# A nanobody on the strand and helix of DsrE

An exposed strand offers backbone groups that need hydrogen-bond partners, while the hydrophobic side chains around it are better shielded from water. A binder has to satisfy both at once. The target here is the sulfur reduction protein DsrE from Thermodesulfobacteriaceae, possibly just one domain of it, and the binder is a nanobody.

Target sequence: MRFLILISSDNPEVVWNAFRISNLILDQGDQASVFLNGPSVAYQKIDSQRFPIRKLARDLVLKGGHLWA

Starting nanobody: QVQLQESGGGLVQAGGSLRLSCAASGTISSIQLMGWYRQAPGKERELVASILRSGIAIYADSVKGRFTISRDNAKNTVYLQMNSLKPEDTAVYYCAVSSIPSGTRVGAVDYWGQGTQVTVSS

A model of the two together, with the target as the first chain:
């Protein structure tokens, strides 16, 4: 199935967990599109070693997921 | 043990709206994911929408733009606003909760509601 994941937060842990769930959906064999809304469009700025958001966003796209705002 | 009380189903004409509610009670301290699955006759139970405690929402593409999921963490209640209903939305809708952010899989659901019938007539 195809799923849409909506992210509207700039909290690093929240954004990180949203990308983790999106990657899990892809690993389970479904399709995932992530829509970044409002503060979350700045997700690359809140990336860190503790919350590796950039890596998970890259993994999403490499697995055939879609990321847009 | 967790108990789920669903309400808000029924019969509605195509283009109409319904709002489902599901209140969780009991040992609820670890509920992370709340959501709605549906099962039409002869079909597998499928995720409609789910929402994390943090507010992250997941929608099946078939309902995006028509359905809105929300939750009240203080009341441990999840809501599904269903607008622009179509006959193909006809199903039994099940409230579901999980202690982990488990994606879309039925097998990861910890507790199920009894189900509420939604019937959309043309």

Every structure and binding outcome below comes from computation, and nothing has been measured. Numbering is sequential along each chain and follows no antibody scheme.

At the start, the binder's CDR2 and adjoining framework pair with the target's strand at R2, L4 and L6. CDR2 also meets the helix running from target V14 to Q28, and CDR3 reaches that helix's far end. All edits are to the binder, and each candidate is compared with the working design, the best so far.

## CDR2 along the target's strand

The first candidate combines Y to D at position 59 with S to T at position 102. Y59 pairs backbones with target L4 and rests against L6, while S102 grazes target L24 and Q28. Which way, if any, does predicted binding move?

It stays about level, and the starting design is kept. The pose changes, however: D59 has no lasting contact, and T102 brushes target H66. The tie therefore says little about aspartate's fit in the original arrangement.

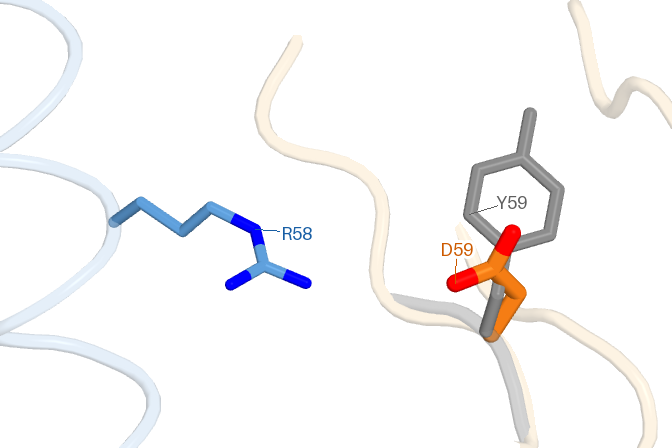
Y to D at position 59 near target R58, with the old binder laid onto the new pose, the old side chain gray, the new one orange and the target blue. The close-ups each come from a single predicted structure, whose polar contacts are dashed; some don't hold up in repeat predictions, and the text doesn't count them.

Next comes I to R at position 56, where isoleucine nestles against target V14, N17 and A18. Is affinity expected to increase?

No, a large decrease is expected, and the binder cannot be placed reliably. A long, charged side chain probably suits this mostly hydrophobic spot poorly.

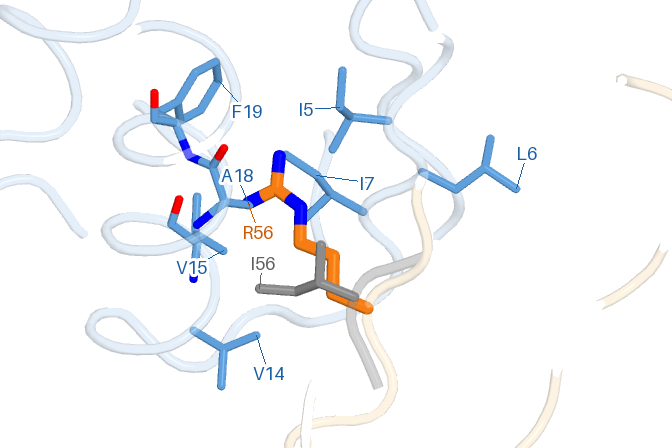
I to R at position 56, overlaid on the earlier pose near target V14 and A18.

I to F at position 56 puts an aromatic ring in place of the isoleucine touching target V14, N17 and A18. How does it compare with the working design?

It is predicted to do far worse, again without a dependable pose. Hydrophobicity alone seems insufficient, and the ring may be too broad for the space.

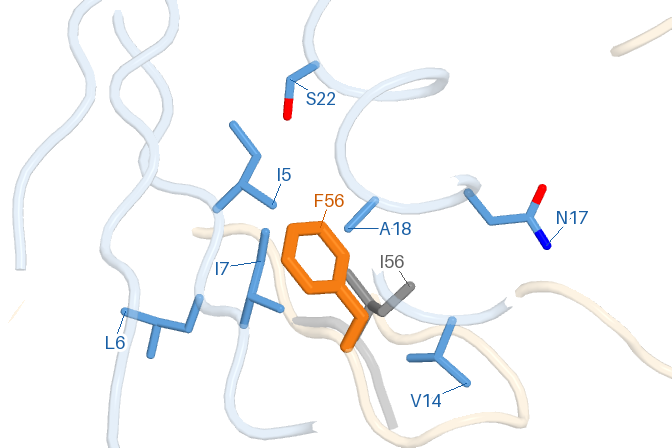
I to F at position 56, overlaid on the earlier pose near target V14, N17 and A18.

Now take A to L at position 57, where alanine forms a backbone hydrogen bond with target L6. Does predicted affinity improve?

Yes, and this becomes the working design. L57 keeps the bond and adds side-chain contact with L6, plausibly burying more hydrophobic surface. The gain comes even though binder I58 loses touch with target I21 and binder T104 loses its hydrogen bond to target D30.

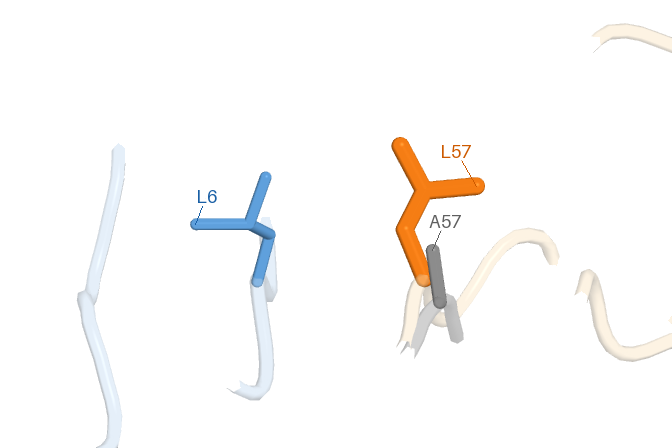
A to L at position 57, beside target L6.

## CDR3 and the target's helix

This candidate pairs P to V at position 101 with R to Y at position 105. P101 skims target I21, and R105 lies against target Q28. Is predicted binding lower or higher?

Much lower, with no trustworthy placement. Losing proline's rigidity or arginine's flexible reach could each matter, but their effects cannot be separated.

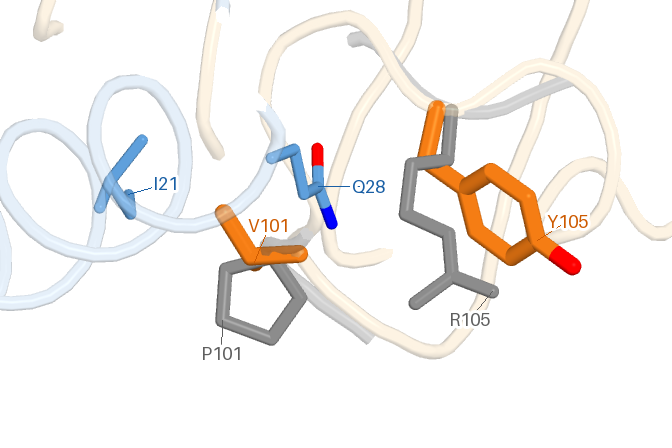
P to V at position 101 and R to Y at position 105, overlaid on the earlier pose near target I21 and Q28.

P to L at position 101 replaces that lightly contacting proline, next to target I21, on its own. In what direction, if any, does modelled binding move?

It stays put, so the edit is not kept. L101 meets target N17, and binder L52 settles against target I21. These additions may simply offset the cost of a looser loop.

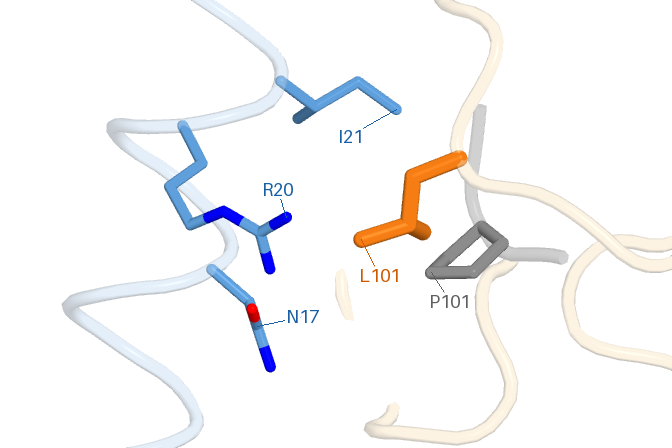
P to L at position 101, with target N17, R20 and I21.

Consider Y to L at position 59 together with S to D at position 102. Y59 bonds to the backbone of target L4 and touches L6, while S102 brushes target L24. Is an increase in affinity expected?

Yes, and both edits are carried forward. L59 keeps tyrosine's contacts and D102 still only brushes L24, so the contacts do not explain the gain. Leucine may fit more neatly beside L6, but neither edit can be credited alone.

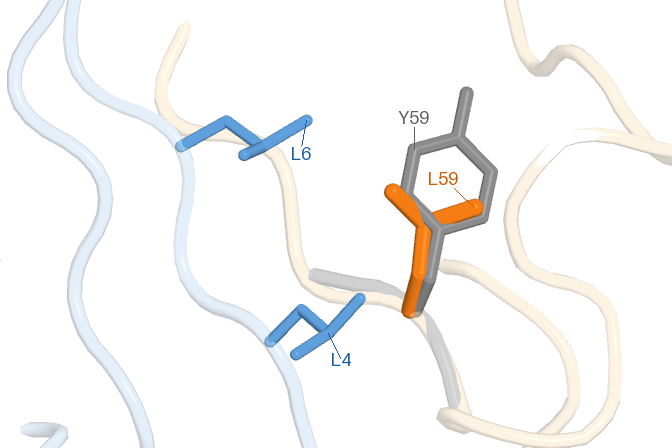
Y to L at position 59, with target L4 and L6.

R to T at position 105 shortens the side chain lying against target Q28. How does this candidate measure up to the working design?

It probably underperforms and is set aside. T105 makes only glancing contact with Q28, which suggests that arginine's length helps it reach the end of the helix.

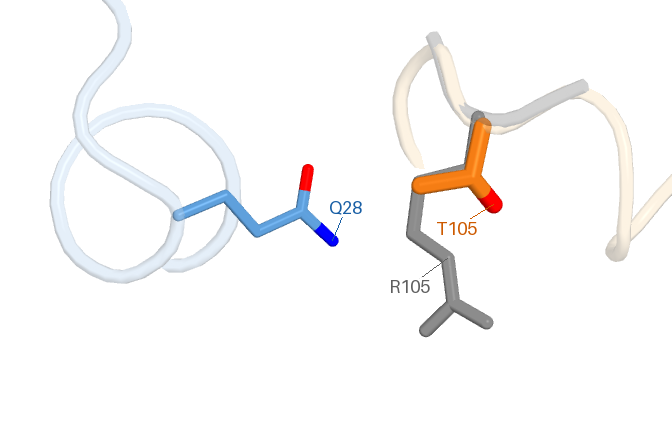
R to T at position 105, beside target Q28.

## The CDR2 turn and its surroundings

S to A at position 54 removes a hydroxyl from a residue touching target V14. Does modelled affinity improve?

No, it drops. A54 still touches V14, and binder L52 gains contact with target I21, so the contacts offer no explanation. The hydroxyl may help shape the binder's own turn.

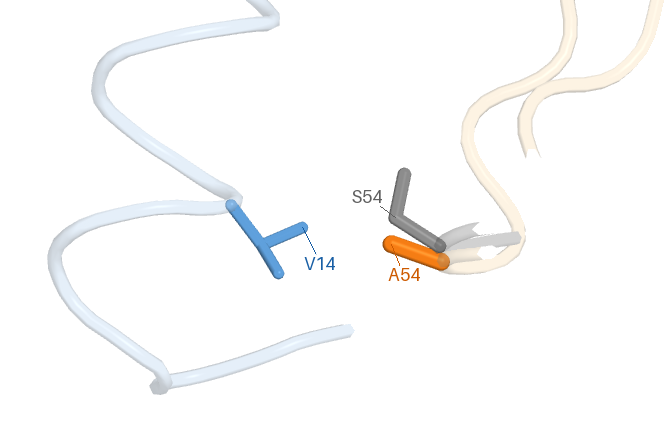
S to A at position 54, beside target V14.

P to L at position 101 is now tried in the current working design, where the backbone of P101 hydrogen-bonds to target R20. Is predicted binding lower or higher?

Lower. L101 touches target N17 and I21, binder A60 meets target F3, and the backbone of binder D102 bonds to target Q28, but the R20 bond disappears. Proline may hold the loop in position for that bond. This would explain why the same edit was harmless before the bond existed.

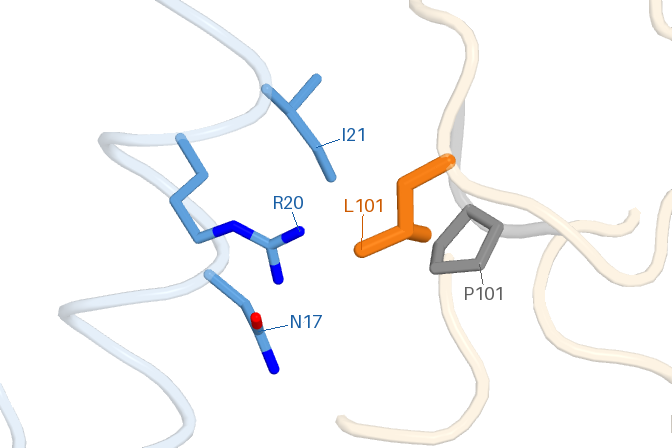
P to L at position 101, with target N17, R20 and I21.

I to P at position 56 puts a ring-constrained residue in place of the isoleucine contacting target V14, N17 and A18. Which way, if any, does predicted binding go?

Sharply downward. P56 retains V14 and A18 but misses N17, while binder P101 gains target I21. Proline probably fills the space less well, and it may strain the backbone just ahead of the strand pairing.

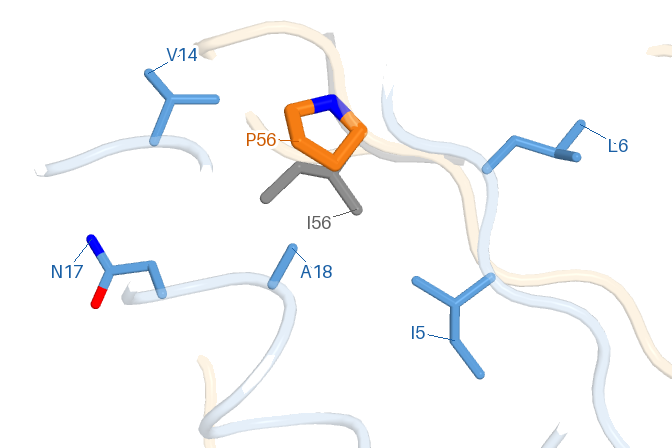
I to P at position 56, with target V14, N17 and A18.

R to K at position 53 changes a residue that has no persistent contact with the target. Is affinity expected to rise?

No change is expected, and arginine stays. K53 also remains clear of the target, so exchanging one positive side chain for another probably alters little at the interface.

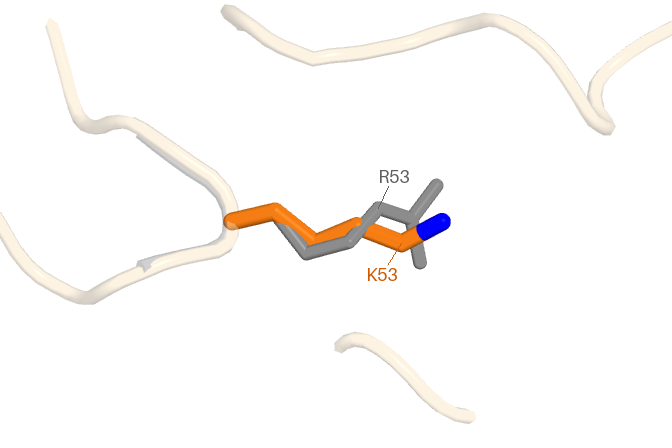
R to K at position 53, with no target residue close enough to draw.

L to V at position 57 trims a residue that meets target L6 through both backbone and side chain. How does it compare with the working design?

It probably matches it, and leucine is retained. V57 preserves both interactions. Taken with the earlier alanine comparison, this suggests that a branched hydrophobic side chain reaching L6 is enough.

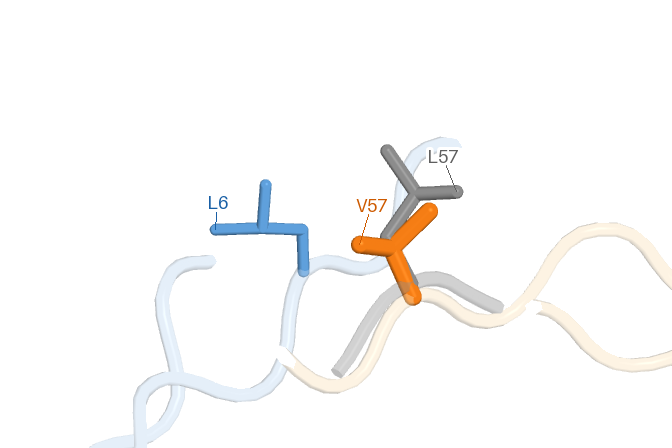
L to V at position 57, beside target L6.

G to T at position 55 adds a side chain where glycine just grazes target L6. Does predicted affinity improve?

No, it falls steeply. T55 forms a backbone bond with target S8, binder R53 reaches target V14, and binder I58 gains target I5 and I21. Yet binder S54 loses V14, and binder I56 loses target N17. Glycine likely permits a turn geometry that threonine distorts, and the new contacts do not compensate.

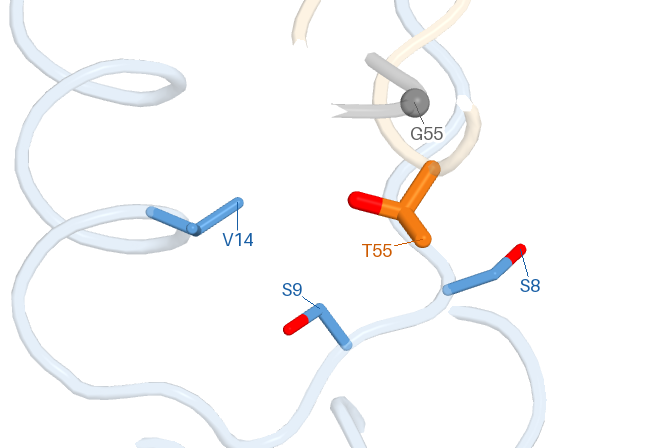
G to T at position 55, with target S8, S9 and V14.

## Side chains across the two loops

This candidate joins L to G at position 52 with I to V at position 56. L52 lightly touches target N17 and I21, while I56 sits against target V14, N17 and A18. Is modelled binding lower or higher?

Far lower, and no credible pose emerges. Both edits remove hydrophobic bulk facing the helix, which may leave a gap. Valine's own effect remains unknown.

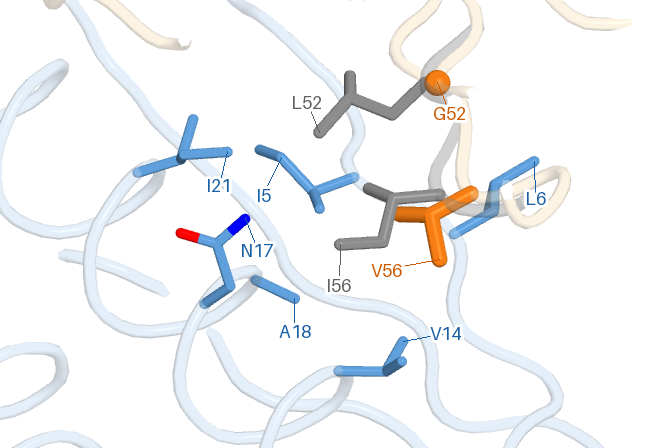
L to G at position 52 and I to V at position 56, overlaid on the earlier pose near target V14, N17, A18 and I21.

Take L to Y at position 59 with P to L at position 101. L59 pairs with target L4 and touches L6, and the backbone of P101 bonds to target R20. In what direction, if any, does predicted binding shift?

Downward. Y59 keeps the strand contacts and binder I58 gains target I5, while L101 touches target I21 and lacks the R20 bond. Since the position 101 edit is unfavorable alone in this design, the result does not settle leucine against tyrosine.

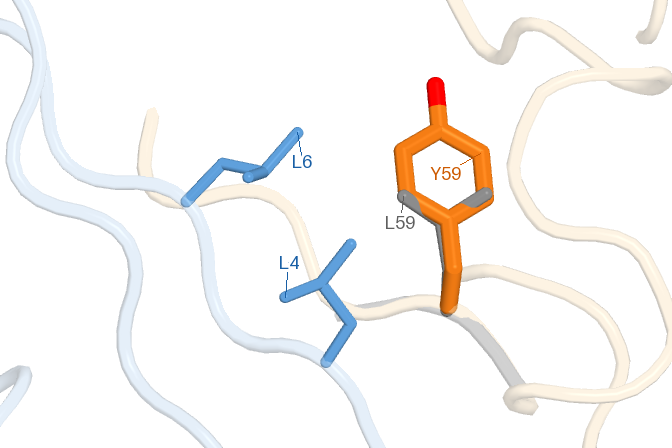
L to Y at position 59, with target L4 and L6.

I to Y at position 56 brings a hydroxyl-bearing ring to isoleucine's place against target V14, N17 and A18. Is an increase in affinity expected?

No, a large decrease is expected, and the binder's placement becomes uncertain. Arginine, phenylalanine, proline and tyrosine all fare badly here, pointing to a need for isoleucine's particular size and shape.

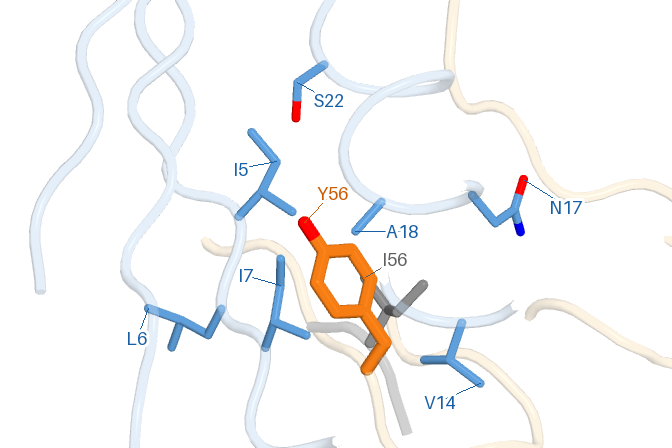
I to Y at position 56, overlaid on the earlier pose near target V14, N17 and A18.

Another candidate combines I to S at position 58 with T to I at position 104. Both original residues touch target F3, and T104 also meets target I25. How does it fare against the working design?

It is predicted to fare far worse, with no reliable pose. Serine may uncover F3, or isoleucine may crowd it, and the pair cannot tell us which.

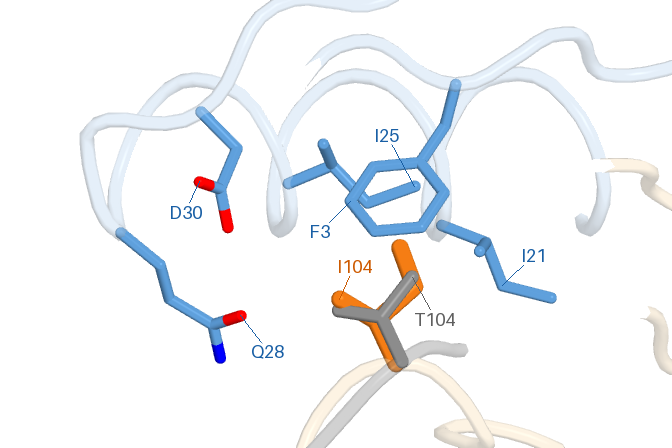
T to I at position 104, overlaid on the earlier pose near target F3, I21 and I25.

## The whole interface

The best design carries A to L at position 57, Y to L at position 59 and S to D at position 102. It is predicted to bind far better than the starting nanobody, and its interface is modelled with confidence.

Final sequence: QVQLQESGGGLVQAGGSLRLSCAASGTISSIQLMGWYRQAPGKERELVASILRSGILILADSVKGRFTISRDNAKNTVYLQMNSLKPEDTAVYYCAVSSIPDGTRVGAVDYWGQGTQVTVSS

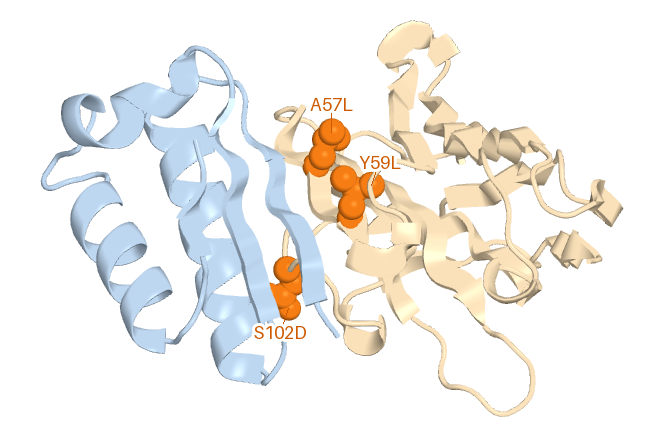
The final complex, with the target pale blue, the binder pale orange and side chains that differ from the start as orange spheres.

## What this target wants

The predictions favor backbone pairing along the target's strand, with binder positions 57, 59 and 61 meeting target L6, L4 and R2. Leucine or valine at 57 adds hydrophobic cover over L6. Leucine at 59 with aspartate at 102 is favored as a pair.

Against the helix, they favor isoleucine at binder position 56, preceded by serine at 54 and glycine at 55. In CDR3, proline at 101 suits the backbone bond to target R20, and the long arginine at 105 reaches target Q28. Binder L47, I58 and T104 surround target F3, though none is tested singly.

The models argue against charged, aromatic or proline residues at 56, threonine at 55 or 105, and shrinking 52 and 56 together. They also caution against chasing extra contacts, since several candidates gain them and still lose predicted affinity.